The target is an N-acetyltransferase from Anaerosacchariphilus polymeriproducens.

Target sequence: MIETERLLLHPLTGHQFWFLIRKTDRVVVGSADFKDIPNAAQEVEIGYGLGKKFEHNGYMTEVVQAMCDWAIEQENVLHIIAETETDGFASQRILQRCGFVEEKCGDTIWWRK

Starting minibinder: MAEVSKEVVEEFVKLVKKYQSYGGKSFDEVMEYVAKHSPELKEFIEEYLKEEVEKFGDVVKKL

Modelled complex:
């Protein structure tokens, strides 16, 4: 089970997908996922999003950190990767705060932790 | 009687993973988009979130 200070991550079991539930009022504020099973380099790609009204409250940083901490404990997972748009500055900042480093820059930016 | 097929759940997850991004299409926008995709997806979103969110309070209290 994955939990943060303010959120409970409710899984759709078997789908690498979690609804993000705010503990105080049980509102679904968003979702997070891993795109697929680990690749040949033992990496998993993280995905996430919030409802518009819940952005800019630090929720996404909490979620990304908790999912990364959980993922590195799983078999065959050595790294977490993410993709952002070149102008996706909010998502880029979240990834940087969570210890991701830019690995590739092209049409999009790839991050690795 | 909430009947949710494995195929509906798989399609829901695939669509959300494909379209949701932070700073792009937000969770609420993706939910609206997915719900318009088919009546089964709309029903899944409305019934699953209502039932499972309500049950979380009880499970969290026990944990």
């Amino acid at each position: 089970m994955i939990e943060t200070e303010r959120l409970l991550l409710h899984p759709l079991t078997g789908h690498q997908f979690w609804f993000l539930i705010r503990k105080t009022d049980r509102v679904v504020v968003g979702s997070a996922d891993f795109k697929d099973i680990p690749n040949a380099a033992q990496e998993v790609e993280i995905g996430y999003g919030l409802g518009k009204k819940f952005e800019h409250n630090g929720y996404m940083t909490e979620v990304v950190q908790a999912m990364c901490d959980w993922a590195i404990e799983q078999e065959n997972v050595l790294h977490i990767i993410a993709e952002t748009e070149t102008d996706g500055f909010a998502s880029q900042r979240i990834l940087q705060r969570c210890g991701f480093v830019e690995e590739k820059c092209g049409d999009t930016i790839w991050w690795r932790k | 009687m909430a009947e949710v097929s494995k195929e509906v759940v798989e399609e829901f997850v695939k669509l959300v993973k494909k379209y949701q991004s932070y700073g792009g299409k937000s969770f609420d926008e993706v939910m609206e988009y997915v719900a318009k995709h088919s009546p089964e997806l709309k029903e899944f979103i409305e019934e699953y979130l209502k039932e499972e969110v309500e049950k979380f309070g009880d499970v969290v209290k026990k944990l």

Nothing here has been measured: all structures and effects on binding are a model's predictions.

## Round 1

Q: What comes of swapping K to S at position 17 and F to S at position 56? In helix 1, binder K17 hydrogen-bonds to the backbone of target H15 and F34. In helix 4, F56 rests against target L8 and I21.

A: A large predicted loss, with no reliable bound pose. Serine is probably too short to replace these contacts, though either swap could be responsible. The starting design remains the parent, the best design so far.

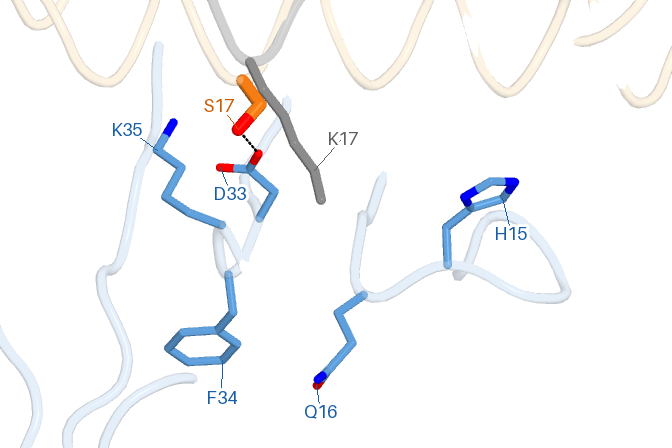
K to S at position 17, old side chain gray and new orange, with target H15, F34 and K35 in blue. These views use one predicted model apiece and draw its polar contacts as dashes; the text counts only contacts that most of the models share.

## Round 2

Q: What about E to D at position 10, Y to G at 22, G to H at 23 and H to Q at 37? Only the loop residue Y22 has substantial contacts, including target Y48, L50 and I94.

A: Predicted binding is about the same, and the parent stays. G22 gives up the tyrosine's packing, while D10 hydrogen-bonds to target H15 and may compensate.

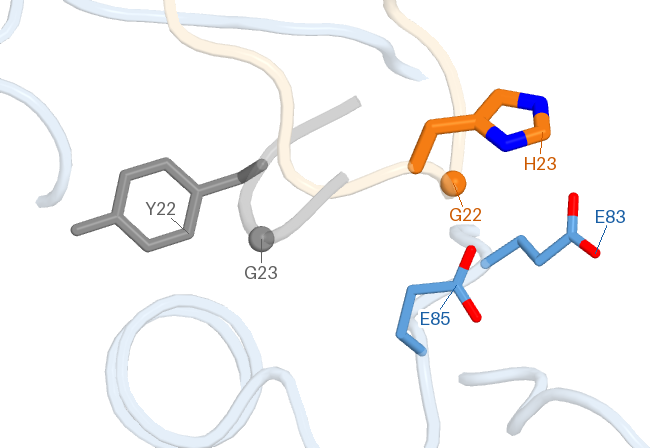
Y to G at 22 and G to H at 23 near target E83 and E85, with the old binder overlaid on the new pose.

## Round 3

Q: How does the design fare with E to K at position 10, G to N at 23, G to L at 57 and K to D at 61? E10 grazes target H15, G57 grazes target R26, and the others make no lasting contact.

A: The modelled interface improves, and this becomes the parent. N23 hydrogen-bonds to the backbone of target E83, and K10 lies against target H15. L57 and D61 meet target H10 through packing and a hydrogen bond, respectively. Filling little-used sites plausibly helps, but no swap is isolated.

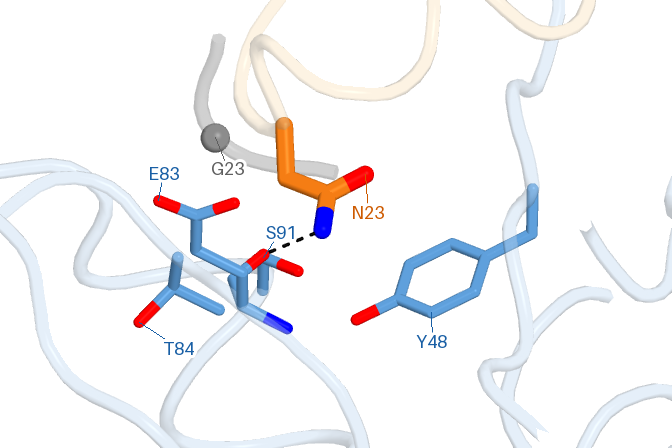
G to N at 23 near target Y48 and E83, with the old binder overlaid on the new pose.

## Round 4

Q: What follows from N to H at position 23, L to G at 57 and D to K at 61? N23 bonds to target E83, while L57 and D61 hold target H10.

A: The variant is predicted to bind more weakly. H23 adds bonds to the backbone of target I46 and Y48, but helix 4 loses contacts with target H10, L12, F19 and R26, which probably outweighs them.

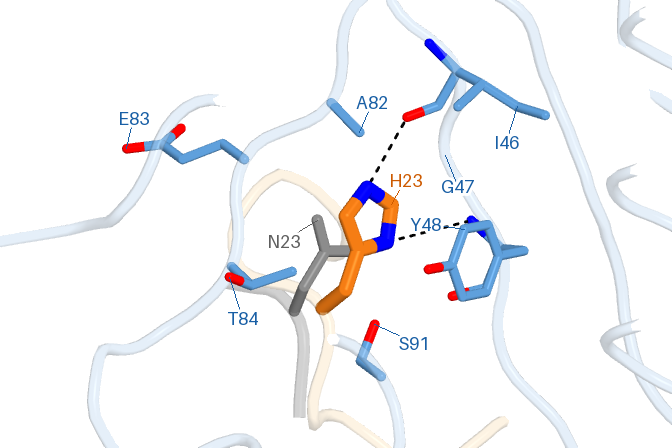
N to H at 23 beside target I46, Y48 and E83.

## Round 5

Q: What do Y to M at position 48 and E to D at 54 do? Binder Y48, in helix 3, has no stable contact in this parent, and E54 forms a salt bridge with target R26.

A: They bring a predicted gain, and both carry forward. M48 settles against target F19, while D54 keeps the salt bridge and also lies against the arginine. Flexible methionine may fit this hydrophobic surface better than tyrosine, although either swap could contribute.

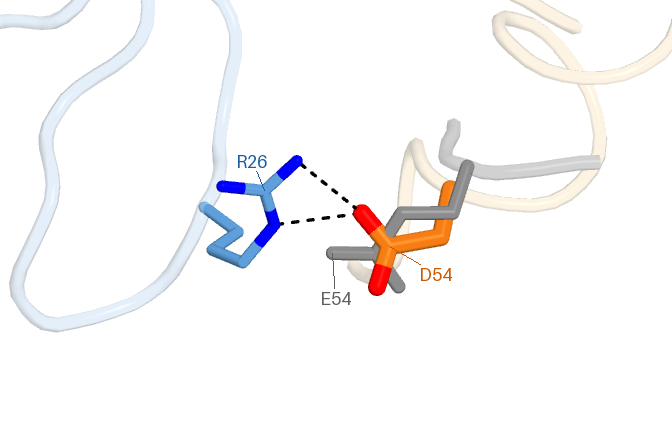
E to D at 54 beside target R26.

## Round 6

Q: What happens with F to M at position 12, F to M at 44 and F to L at 56? All three rings contact target F19, and F12 also meets target F17.

A: The modelled interface deteriorates sharply. M12 and L56 only brush the target, and M44 loses contact. Hydrophobicity alone seems insufficient here, with the breadth of one or more rings likely needed.

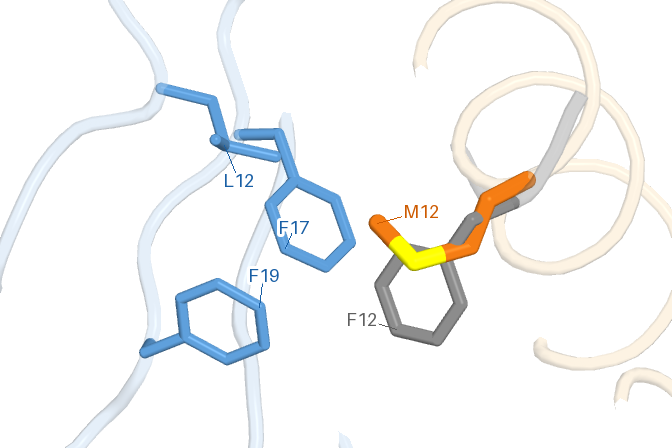
F to M at 12 near target L12, F17 and F19.

## Round 7

Q: What about F to L at position 27 and D to Y at 61? F27, in helix 2, covers target V28, G30, S31 and L50. D61 hydrogen-bonds to target H10.

A: The design is predicted to bind far more weakly. L27 keeps the backbone bond to target L50 but no longer reaches target V28 or S31, suggesting an underfilled site. Y61 trades the hydrogen bond for packing, which may also cost something.

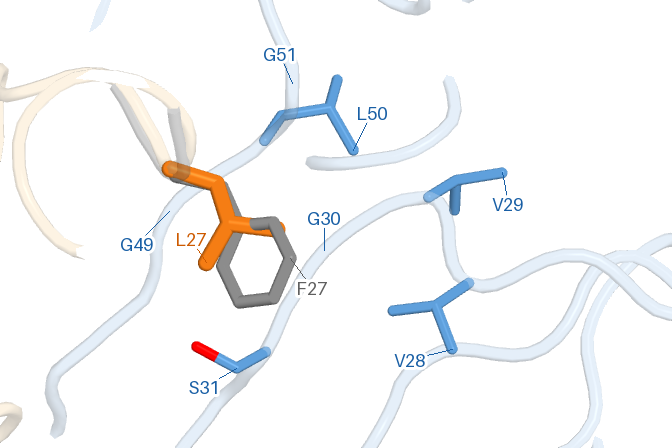
F to L at 27 among target V28, G30, S31 and L50.

## Round 8

Q: What comes of K to Y at position 17, F to R at 27, E to N at 51 and D to E at 54? K17 bonds to target backbone and F27 sits against target L50. E51 skims target R26, with which D54 pairs.

A: The predicted loss is large, and the binder cannot be placed reliably. Likely causes are removing lysine's hydrogen-bonding tip and putting a charge into the ring's largely nonpolar site.

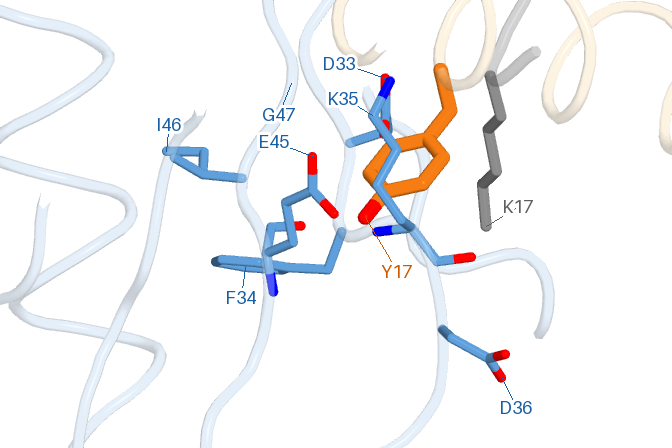
K to Y at 17 near target D33, F34 and K35, with the variant overlaid on the earlier pose.

## Round 9

Q: How do Y to G at position 22, D to E at 28 and L to G at 57 fare? Y22 now lies against target E83, E85 and T108, D28 bonds to the backbone of target K52, and L57 touches target H10 and I21.

A: The modelled interface deteriorates greatly. E28 preserves its contacts, but both glycines shed packing. Since glycine at 22 is tolerated in round 2, suspicion leans toward position 57, where it could also loosen the helix. The parents differ, however.

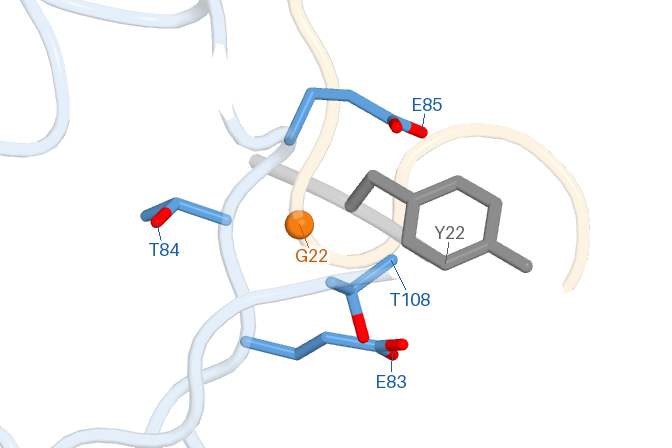
Y to G at 22 near target E83, E85 and T108.

## Round 10

Q: What follows from K to I at position 10 and Q to I at 20? K10 only grazes target H15. Q20 rests on target Y48 and bonds through its backbone to target K35.

A: A large predicted loss, without a dependable pose. Branched, nonpolar isoleucine may fit poorly at position 20, though no contacts are available to confirm this.

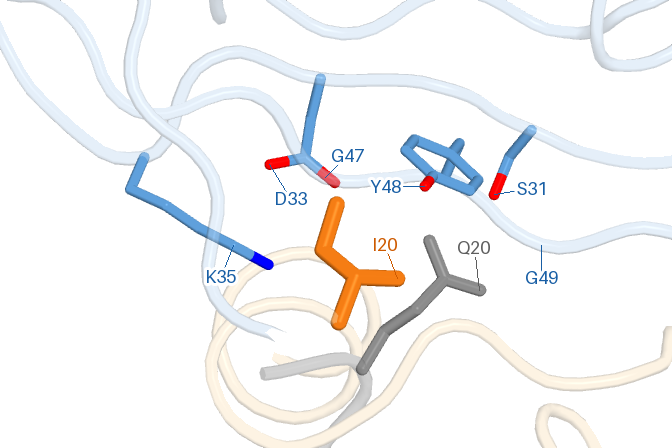
Q to I at 20 near target K35 and Y48, with the variant overlaid on the earlier pose.

## Round 11

Q: What about N to D at position 23, F to G at 27 and E to D at 51? In this parent N23 bonds to the backbone of target I46, Y48 and E83. F27 spans target V28 and L50, and E51 is peripheral.

A: Binding is predicted to be much weaker, and the pose is uncertain. Glycine removes the whole ring, and aspartate's side chain cannot donate hydrogen bonds as asparagine's does. Either could explain it.

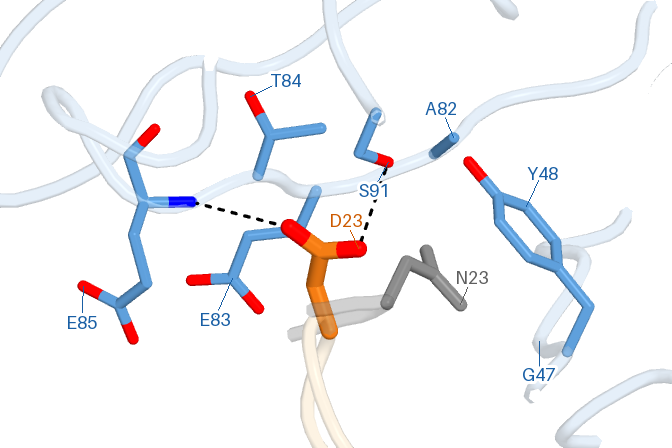
N to D at 23 near target Y48, E83 and S91.

## Round 12

Q: What do K to L at position 17, Q to R at 20 and F to M at 27 do? K17 bonds to target H15 and F34, Q20 touches target Y48, and F27 covers target V28 and L50.

A: They produce a large predicted loss. R20 gains hydrogen bonds and a salt bridge to target D33, but L17 loses the lysine's bonds and M27 covers less than the ring. The new polar contacts apparently cannot make up the difference.

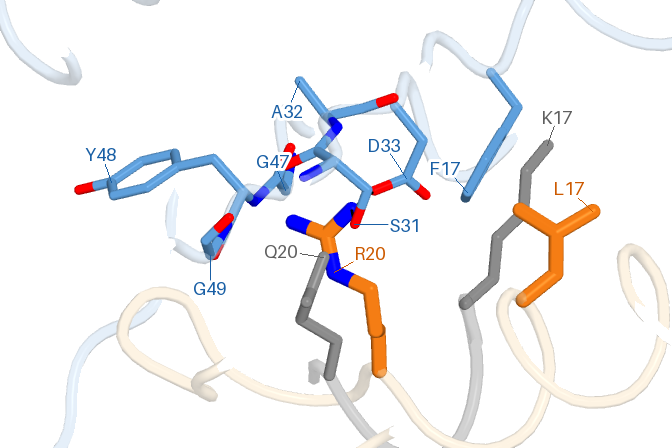
Q to R at 20 and K to L at 17 near target S31, D33 and Y48.

## Round 13

Q: What happens with K to T at position 17, N to V at 23, K to T at 25 and F to I at 44? K17 and N23 bond to target backbone, K25 skims target Y48, and F44 meets target F19.

A: The modelled interface deteriorates severely. T17 hardly reaches the target and I44 loses contact. V23 fits against target I46, G47 and Y48, but its side chain cannot hydrogen-bond. Lost bonds at 17 and 23 are a plausible cause.

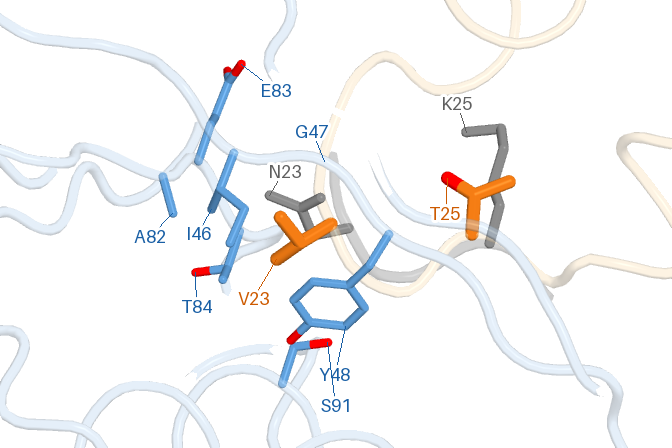
N to V at 23 and K to T at 25 near target I46, Y48 and E83.

## Round 14

Q: How about Y to K at position 22, D to E at 54 and D to E at 61? Y22 lies against target E83 and E85, D54 pairs with target R26, and D61 bonds to target H10.

A: Predicted binding is essentially unchanged, so the parent stays. K22 adds a salt bridge to target E85, E54 keeps the arginine pairing, and E61 bonds to target T13 instead. These polar sites seem to allow some latitude.

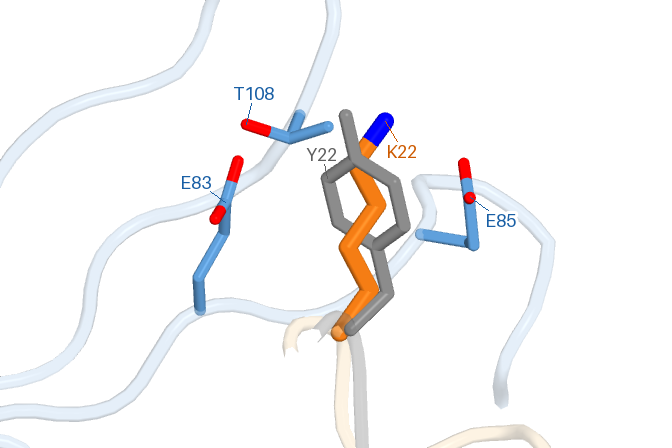
Y to K at 22 beside target E83, E85 and T108.

## Round 15

Q: What comes of S to K at position 21, Y to D at 22, D to S at 28 and D to T at 54? S21 grazes target K35, Y22 meets target E83 and E85, D28 bonds to target K52, and D54 pairs with target R26.

A: The variant is predicted to bind far more weakly, with no trustworthy pose. D22 may be repelled by the target's glutamates, and threonine cannot keep the salt bridge at 54.

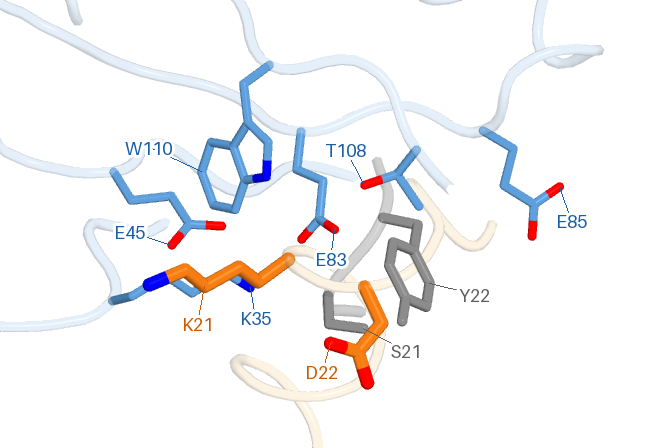
Y to D at 22 and S to K at 21 near target K35, E83 and E85, with the variant overlaid on the earlier pose.

## Round 16

Q: What follows from E to M at position 51 and L to N at 57? E51 brushes the target around R26, while L57 rests on target H10 and I21.

A: A predicted loss. M51 finds no steady partner. N57 hydrogen-bonds to target H10 but leaves target I21, and binder D61 loses its own bond to that histidine. The exchange suggests that nonpolar packing serves position 57 better.

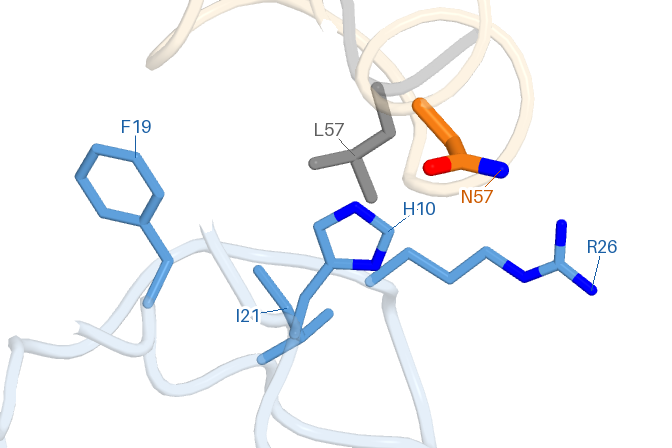
L to N at 57 near target H10, F19 and I21.

## Round 17

Q: What about E to G at position 3, Y to R at 22 and V to L at 53? E3 has no lasting contact, Y22 meets target E83, E85 and T108, and V53 only skims target I21, R26 and V28.

A: The design is predicted to bind more tightly and becomes the parent. R22 keeps the packing and forms salt bridges with both glutamates, while the longer L53 reaches target I21 and V28. G3 stays off the interface, so charge pairing, fuller packing or both are the likely reason.

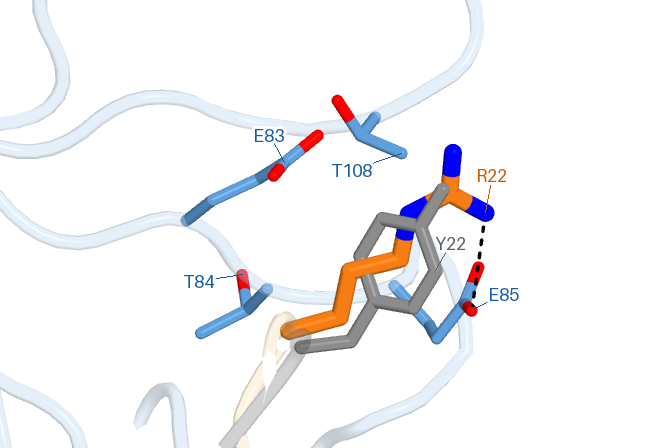
Y to R at 22 beside target E83, E85 and T108.

## Round 18

Q: What do V to L at position 13, D to W at 28 and M to L at 48 do? V13 touches target H15 and F17, D28 touches target G51, and M48 touches target F19.

A: They bring a large predicted loss and leave the pose unresolved. Extra bulk at 13 or 28 may crowd the interface, but the cause cannot be singled out.

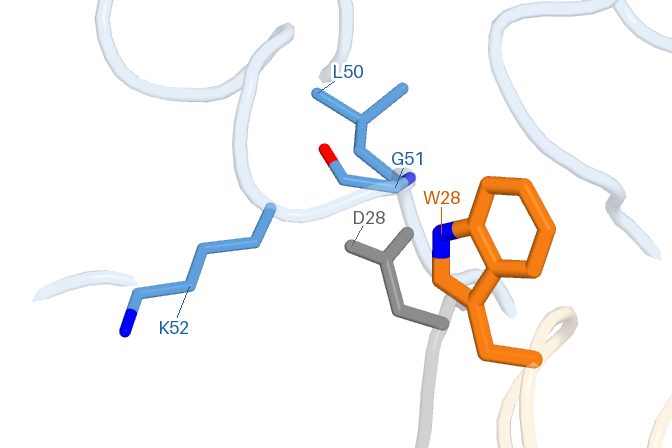
D to W at 28 near target L50, G51 and K52.

## The final design

The best design comes from round 17 and also carries the swaps of rounds 3 and 5. It is predicted to bind far more tightly than the start, in a confidently modelled pose.

Final sequence: MAGVSKEVVKEFVKLVKKYQSRNGKSFDEVMEYVAKHSPELKEFIEEMLKEELDKFLDVVDKL

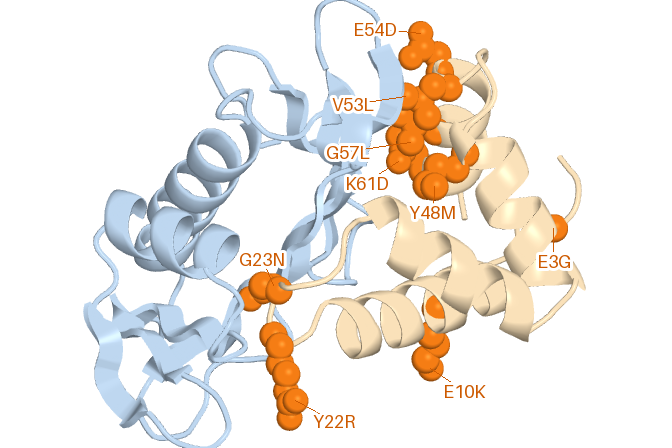
The final complex, with the target pale blue, the binder pale orange and side chains that differ from the start as orange spheres.

## What this target wants

The predictions favor keeping lysine at binder position 17 to hydrogen-bond with target backbone, and phenylalanine at 27 to cover target V28, G30, S31 and L50. Every variant replacing either shows a large predicted loss, though always alongside other swaps. Between them, the favored residues are glutamine at 20, arginine at 22 facing target E83 and E85, and asparagine at 23 for further backbone bonds.

Over target F17, F19, I21 and V28, the predictions favor well-fitted nonpolar side chains: binder F12, V13, V16, M48, L53, F56 and L57. Acidic residues suit position 54, opposite target R26, and position 61, near target H10.

They argue against shrinking the aromatic residues at 12, 27 and 56, placing acid in the loop at 22 or 23, using glycine or asparagine at 57 and, more tentatively, adding much bulk at 13 or 28.